Tuning an antibody against an acyl carrier protein

The target, an acyl carrier protein from Tissierellales: MDKKEIVQSLKKIFSKYFNIDEEFKEENFDKALTGFFSFDYSDLVYLYILIEEIFNITIDGRQLREYRFNTVNGIVKVVMESMPI

The starting antibody Fv: VH: EVQLVESGPALVKPTQTLTLTCSFSGFSLSSSRVAISWIRQPPGKALEWLALIRASRSVEYITYSSSLKTRLTISKDTSKSQVVLTMTNMDPVDTATYYCARSLLDVEDITDTIDLWGRGTLVTVSS VL: QPVLTQPPSASGTPGQRVTISCSGSSSNIANVAVSWYQQVPGTAPKLLIYGNNKRASGVPDRFSGSKSATSASLAISGLQSEDEADYYCAAFGLRGGDIWVFGGGTKLTVL

In silico complex, binder last:
């Protein structure tokens, strides 16, 4: 699975669950979810759960605690690192 | 057989703490695809959502009705297949049928759907 | 806090088509899915429609759902006396408040 496919799946999550459409574009992918996208910590935990279920992966809880999960590009890297071989 | 059964007192005095137990069978709360909510309905009135618990492999996701959150605590006991709701400082206006409900994550629509309701338990708050 | 508004009542005669509306009065429901629940008096609610327009298992095809940016609608064609019940819309994941929001309910009377 490449970056394009992961981003397309994230676009669906942001649109369907978080009601974020026009702001989900590449120029914003390094902006903080807890800042630009107005996520609180509860939103990040739920996003983490959705990503594990949708991509059928296990994400080390350290990724969430270390805020590597706080940008779209950070999430893409975490998902790619968590894919089985 | 997939089931949800609510249990708890039928009568509670004002100011007391209500403890309700949702006992479930035929599924597990260890998957993040499954969530349990508590929903109440005063006699002749609308459904009101109270609390939700969902677990993943590393974290629990818990959220409460914003109007009641200071009075509510939800927890799970996976070993007993139970979810417990505690509601403090009960008042006659809290008289209602309390439902335990299961929701499932719909990966296509990226939303939860309540697919199973318990039969409910009536809790009357009276002196 | 988001609110879903339903008419408090609706009525029809057997064989008619009736619709029940569900409006997002304080929030935009354009991108969230709406589900519908039927509650026969004295019983627990049961799922009718999920994902805006998908029927739950065992639900007759005379029940249908639709959704626009600001409202959802439940339609019952070929109305039958057994359809007399309370109907609730609900949304999951509306931001700015509770994760679950139920409409106020609509009492459907079959005349």
């Amino acid at each position: 699975m490449d970056k394009k496919e992961i981003v397309q799946s994230l676009k669906k999550i942001f649109s369907k669950y978080f009601n974020i459409d026009e702001e989900f574009k590449e120029e914003n992918f390094d902006k903080a979810l807890t800042g630009f996208f107005s996520f609180d910590y509860s939103d990040l935990v739920y996003l983490y759960i959705l990503i594990e279920e949708i991509f059928n992966i296990t994400i080390d809880g350290r990724q969430l605690r270390e805020y590597r999960f706080n940008t779209v590009n950070g999430i893409v890297k975490v998902v790619m690192e968590s894919m089985p071989i | 057989e997939v089931q949800l059964v609510e249990s708890g007192p039928a009568l509670v005095k004002p100011t007391q703490t209500l403890t309700l137990t949702c006992s479930f069978s035929g599924f597990s709360l260890s998957s993040s695809r499954v969530a349990i909510s508590w929903i109440r309905q005063p006699p002749g009135k609308a459904l009101e959502w109270l609390a939700l618990i969902r677990a993943s492999r590393s974290v629990e996701y818990i959220t409460y009705s914003s109007s009641l959150k200071t009075r509510l605590t939800i927890s799970k006991d996976t070993s007993k297949s139970q979810v417990v709701l505690t509601m403090t400082n009960m008042d006659p206006v809290d008289t209602a049928t309390y439902y335990c409900a299961r929701s499932l994550l719909d990966v296509e629509d990226i939303t939860d759907t309540i697919d199973l309701w318990g039969r409910g338990t009536l809790v009357t708050v009276s002196s | 806090q988001p609110v879903l508004t339903q008419p408090p009542s609706a009525s029809g005669t057997p064989g008619q088509r009736v619709t029940i509306s569900c409006s997002g009065s304080s929030s935009n429901i354009a991108n969230v899915a709406v589900s519908w629940y039927q509650q026969v008096p004295g019983t627990a609610p049961k799922l009718l429609i999920y994902g805006n327009n998908k029927r739950a298992s065992g639900v007759p095809d005379r029940f249908s759902g639709s959704k626009s940016a600001t409202s959802a609608s439940l339609a019952i064609s070929g109305l039958q006396s057994e359809d007399e019940a309370d109907y609730y819309c609900a949304a999951f994941g509306l931001r700015g408040g509770d994760i679950w929001v139920f409409g106020g309910g609509t009492k459907l009377t079959v005349l």

The site spans the target's helical stretches from Lys12 to Phe18 and Ser42 to Ile54, plus Asn19 to Asp21 and Phe37 to Phe39. Antibody residues carry H: (heavy) or L: (light), target residues have no prefix, and numbering is sequential along each chain. All structures and outcomes here are computed, not measured. Each design is compared with the baseline, the best design so far.

1. Is the H:I110L variant predicted to bind more tightly than the baseline? Result: No, about as tightly. In CDR-H3, H:Ile110 packs against Lys12, Ile13, Lys16, Leu50 and Ile54. Leucine keeps all but Leu50, while neighbouring H:Asp109 loses its salt bridge to Lys16. Either branched hydrophobe seems to fit, and isoleucine stays.

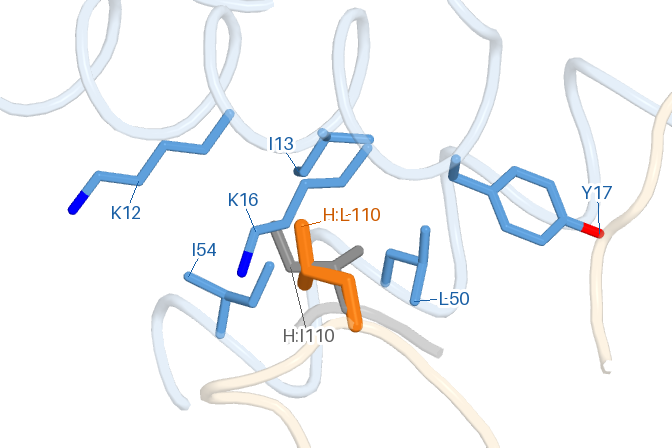
H:I110L among Lys12, Ile13, Lys16, Leu50 and Ile54, with the old side chain gray, the new one orange and target residues blue. These views use one predicted model apiece and draw its polar contacts as dashes; a bond that most other predictions lack is treated as absent in the text.

2. Is modelled binding worse or better with L:A56P? Result: Neither; essentially unchanged. This CDR-L2 position makes no steady target contact as alanine or proline, so the baseline stands.

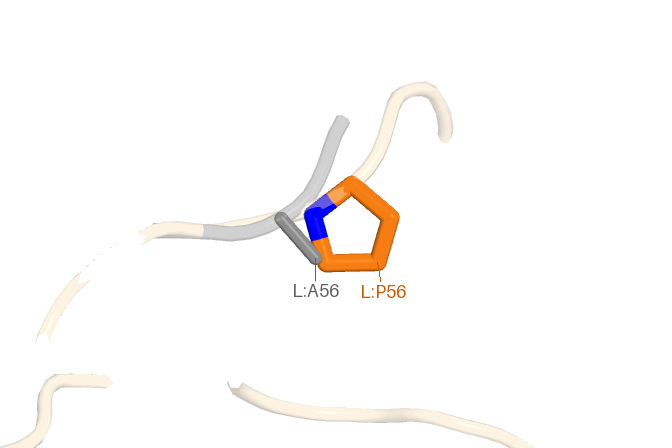
L:A56P, with no target residue close enough to draw.

3. What affinity change is expected from H:D109E with L:L94V? Result: An increase. The longer acid at H:109 preserves the salt bridge to Lys16, and L:94 in CDR-L3 has no steady contact before or after. The contacts don't explain the gain, but both mutations join the baseline.

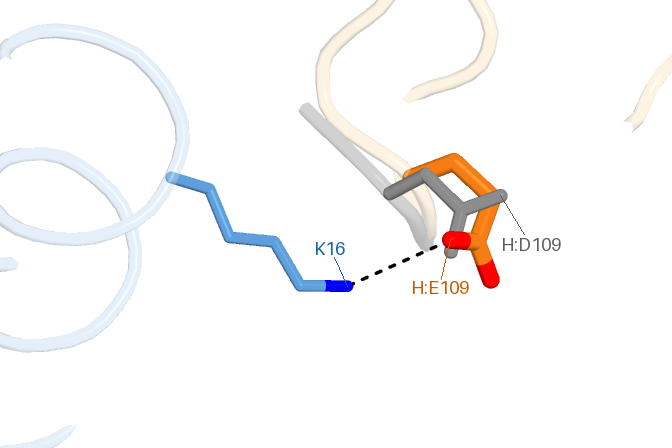
H:D109E beside Lys16.

4. Where do predictions sort H:E60W, H:Y61I and H:D112Y together: stronger binder, weaker binder or no change? Result: Much weaker binder. In the baseline, H:Tyr61 of CDR-H2 rests on Ser42, Val45 and Tyr46, while H:Glu60 grazes Val45 and H:Asp112 grazes Tyr46. The variant cannot be placed reliably. Two new aromatics may crowd the interface, but no single mutation can be blamed.

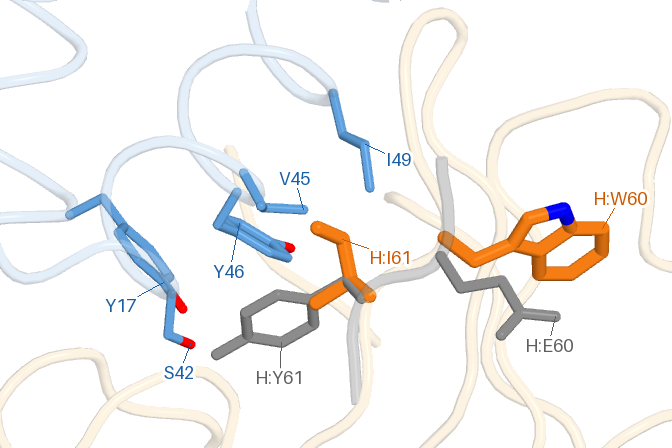
H:Y61I and H:E60W laid onto the earlier pose, near Ser42, Val45 and Tyr46.

5. Should we expect tighter binding from H:R33Y, H:S56G and H:Y61R? Result: No, far looser. Beforehand, H:Arg33 in CDR-H1 lies against Glu53, H:Ser56 brushes Tyr48 and Glu52, and H:Tyr61 covers Val45 and Tyr46. No dependable pose emerges afterwards. Removing a positive charge beside Glu53 and adding one on a largely nonpolar patch are both plausible costs.

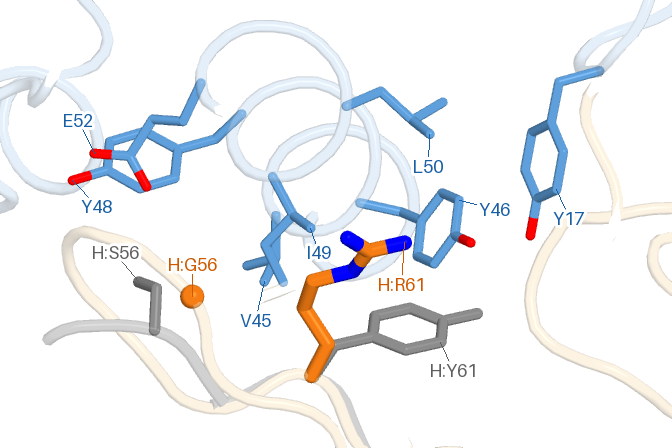
H:Y61R and H:S56G laid onto the earlier pose, near Val45, Tyr46, Tyr48 and Glu52.

6. Do H:S31D, H:T111S and L:G93F make predicted binding worse or better? Result: Better. Position H:111 goes from no steady contact to a backbone hydrogen bond with Tyr17. H:Asp112 gains one too, and H:Leu105 now packs on that ring. H:Glu109 trades its Lys16 salt bridge for a backbone hydrogen bond, and H:Glu108 lets go of Lys12.

The other mutations look unpromising: H:Asp31 puts like charge near Glu53, which serine only skimmed, and L:Phe93 loses glycine's faint touch on Tyr17. CDR-H3 settling around Tyr17 may explain the gain, but credit cannot be divided. All three carry forward.

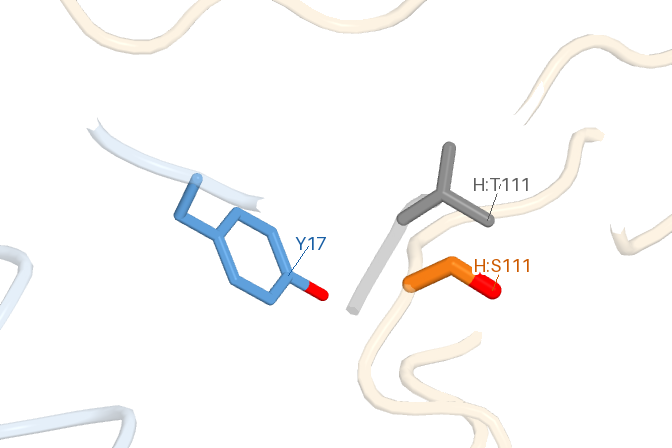
H:T111S beside Tyr17.

7. How is affinity expected to change with H:R54Y and L:R95F? Result: A large decrease. H:Arg54 in CDR-H2 hydrogen-bonds to Tyr46 and leans on it and Ile49. L:Arg95 in CDR-L3 lies against Phe18 and hydrogen-bonds to the backbone of Phe37 and Ser38. The variant has no trustworthy pose, perhaps because rigid rings cannot follow the paths of these flexible side chains.

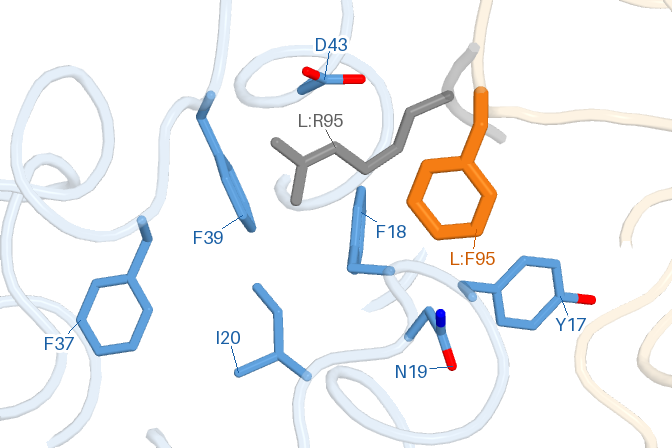
L:R95F near Phe18, Phe37, Phe39 and Asp43.

8. Is the combination of H:R54L, H:V59I and L:R95S a stronger binder, a weaker one or no change in the model? Result: No real change. H:Leu54 keeps arginine's packing on Tyr46 and Ile49 without the hydrogen bond, and H:Ile59 covers Val45, Tyr48 and Ile49 as valine did. L:Ser95 swaps arginine's contacts for a hydrogen bond to Asp43. Neither arginine appears indispensable in this combination, though the baseline keeps both.

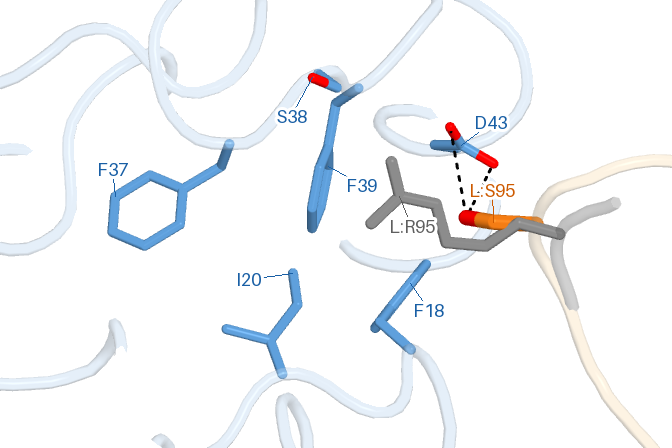
L:R95S near Phe18, Phe37, Ser38 and Asp43.

9. Do H:S56L and L:N31T tighten predicted binding? Result: No, they loosen it greatly. H:Leu56 packs on Ile49, where serine only skimmed Ile49 and Glu52. In CDR-L1, L:Thr31 hydrogen-bonds to Asn19 and the Ser15 backbone, much as asparagine engaged both residues. These contacts leave the drop unexplained.

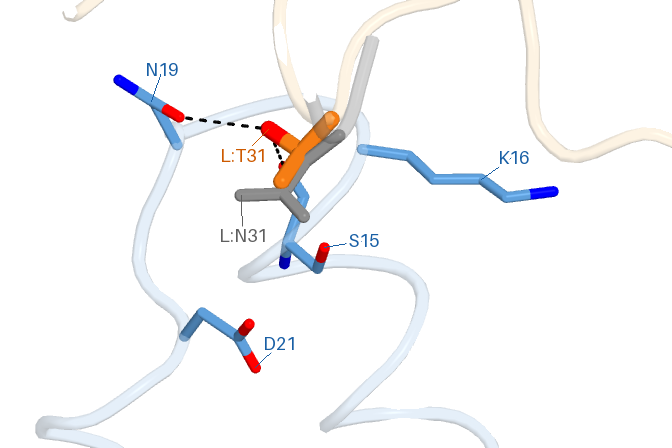
L:N31T near Ser15, Lys16, Asn19 and Asp21.

10. Is computed binding worse or better with H:Y61E, H:I110P and H:S111G? Result: Far worse. The baseline has H:Tyr61 on Val45 and Tyr46, H:Ile110 nestled between Ile13, Tyr17 and Ile54, and the H:Ser111 backbone bonded to Tyr17. The variant finds no reliable placement. Glutamate is a poor partner for nonpolar surface, and proline and glycine could reshape CDR-H3.

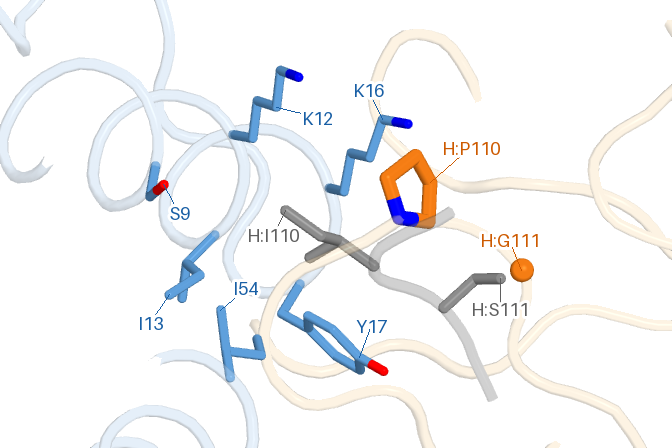
H:I110P and H:S111G laid onto the earlier pose, near Ile13, Lys16, Tyr17 and Ile54.

11. What is the expected effect of H:L105P on affinity? Result: A large decrease. This CDR-H3 leucine touches Tyr17, Leu50 and Glu53, whereas proline reaches only Glu53. H:Val107 also leaves Ile54, H:Ser32 stops packing on Glu53, and H:Glu109 loses its bond to Lys16. A new salt bridge from H:Arg33 to Glu53 and L:Phe93 packing on Asn19 do not compensate. Proline probably costs both hydrophobic reach and loop shape.

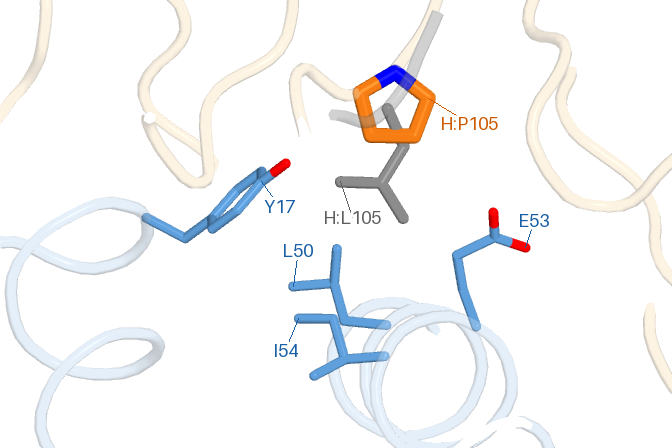
H:L105P near Tyr17, Leu50, Glu53 and Ile54.

12. Which predicted bin suits H:S56N, L:V32Q and L:R95L: stronger, weaker or no change? Result: Much weaker. H:Asn56 turns a glancing contact with Glu52 into a hydrogen bond, and L:Gln32, like valine, only brushes the Lys16 region. L:Leu95 rests on Phe39, giving up Phe18 and the bonds to Phe37 and Ser38. The pose shifts, breaking hydrogen bonds from H:Arg54 to Tyr46 and H:Asp112 to Tyr17, which may outweigh the local gain.

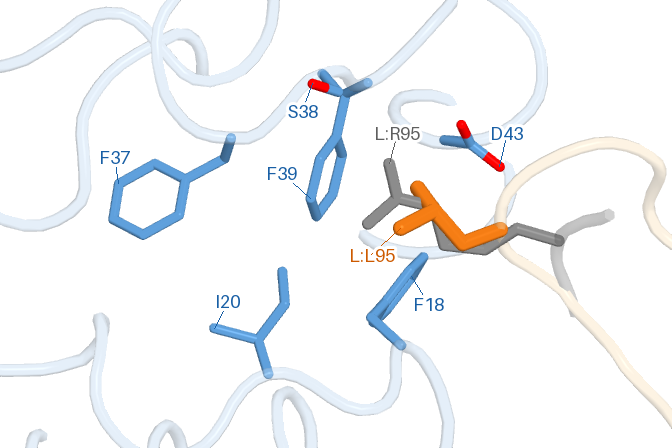
L:R95L near Phe18, Phe37, Ser38 and Phe39.

13. Is a variant with L:F92I and L:I99P predicted to bind more tightly? Result: No, less tightly. In CDR-L3, L:Phe92 spans Tyr17 and Tyr46, but isoleucine reaches only Tyr17. L:Pro99 loses isoleucine's light touch on Tyr46, and H:Leu105 slips off Tyr17. Thinner packing around the two tyrosines is the likely cost.

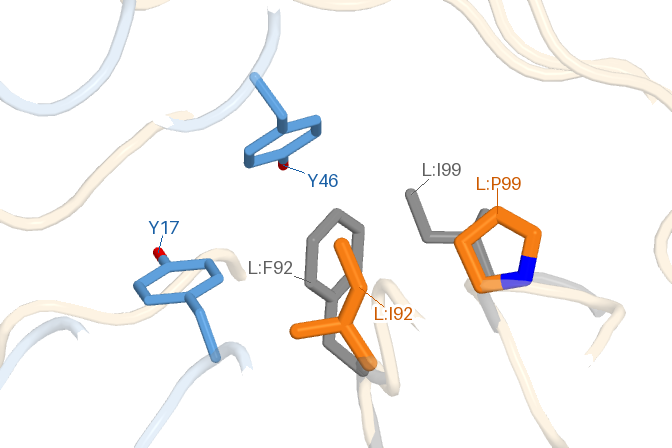
L:F92I and L:I99P beside Tyr17 and Tyr46.

14. Does L:N31A leave modelled binding worse or better? Result: Neither; about the same. Alanine keeps the packing on Ser15 but drops asparagine's hydrogen bonds to Ser15 and Asn19. Those bonds seem to add little, perhaps because water can replace them. The baseline is unchanged.

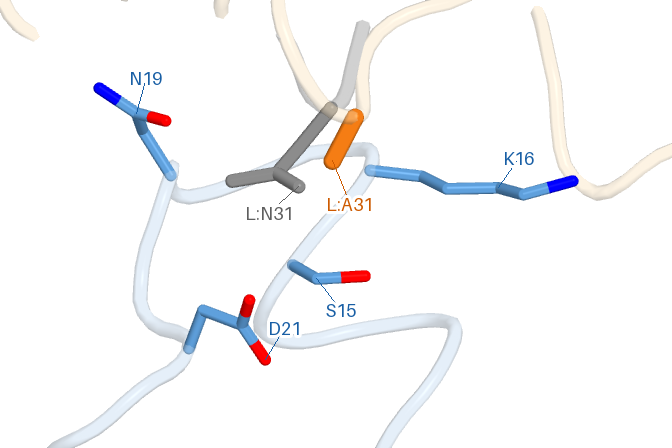
L:N31A near Ser15 and Asn19.

15. What happens to expected affinity with L:N31K and L:R95E? Result: A large decrease. L:Asn31's bonds to Ser15 and Asn19 and L:Arg95's hold on Phe18, Phe37 and Ser38 give way to an uncertain pose. Glutamate cannot donate arginine's hydrogen bonds and would lie near Asp43, while lysine would sit near Lys16, so repulsion is possible at either position.

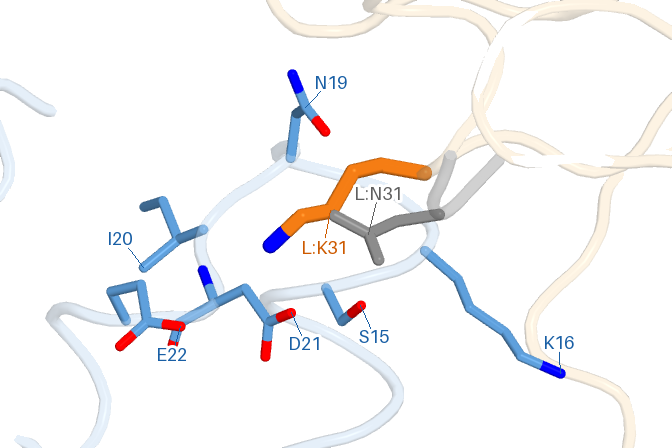
L:N31K laid onto the earlier pose, near Ser15, Lys16, Asn19 and Asp21.

16. Is H:Y61I alone predicted to be a stronger binder, a weaker binder or no change? Result: Stronger binder. Isoleucine packs on Val45 and Tyr46 just as tyrosine did. Around it, H:Ser32 shifts its packing from Glu53 to Ile49 and L:Arg95 gains Phe39, while H:Arg54 leaves Ile49 and H:Leu105 leaves Glu53. The smaller hydrophobe may let the antibody seat better, and it is kept. Design 4's loss therefore probably came from its other mutations or its earlier background.

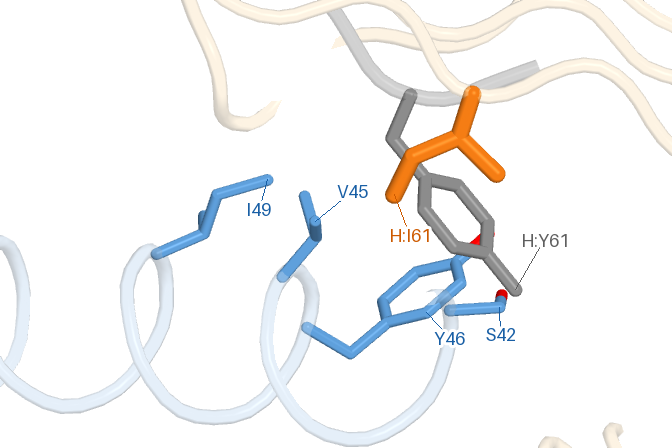
H:Y61I near Ser42, Val45, Tyr46 and Ile49.

Design 16 is the best overall, with a confidently modelled interface and far better predicted binding than the start. It carries H:S31D, H:Y61I, H:D109E, H:T111S, L:G93F and L:L94V.

Its sequence: VH: EVQLVESGPALVKPTQTLTLTCSFSGFSLSDSRVAISWIRQPPGKALEWLALIRASRSVEIITYSSSLKTRLTISKDTSKSQVVLTMTNMDPVDTATYYCARSLLDVEEISDTIDLWGRGTLVTVSS VL: QPVLTQPPSASGTPGQRVTISCSGSSSNIANVAVSWYQQVPGTAPKLLIYGNNKRASGVPDRFSGSKSATSASLAISGLQSEDEADYYCAAFFVRGGDIWVFGGGTKLTVL

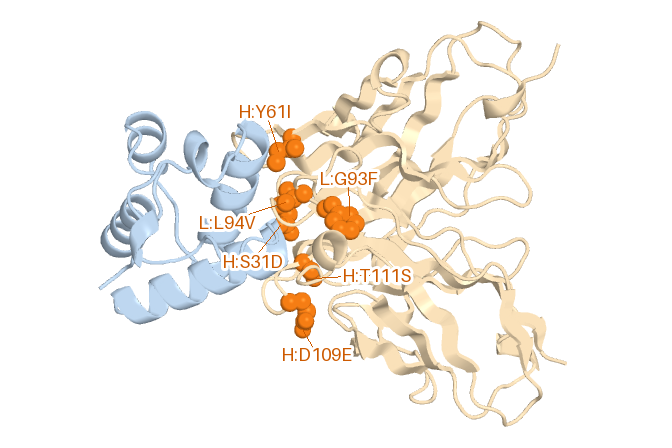
The final complex, target pale blue and antibody pale orange, with side chains that differ from the start as orange spheres.

What does this target want? The predictions favor hydrophobic coverage of its helices. That means isoleucine at H:61 on Val45 and Tyr46, valine or isoleucine at H:59, leucine at H:105 on Leu50, and isoleucine or leucine at H:110 against Ile13 and Ile54. They also favor surrounding Tyr17 and Tyr46, with phenylalanine at L:92 spanning both, L:Val94 alongside, and H:Asp112 hydrogen-bonding to Tyr17.

Polar contacts look more negotiable. L:Arg95 ends up bonded to the Phe37 and Ser38 backbone and salt-bridged to Asp43, yet serine there and leucine at H:54 are tolerated in one combination. L:31 accepts alanine.

The clearest thing to avoid is proline at H:105. The predictions also disfavor designs with a charge at H:61, a larger residue at H:56, proline at H:110, isoleucine at L:92, or phenylalanine, leucine or glutamate at L:95. Each of those comes with other mutations, so its own cost remains uncertain.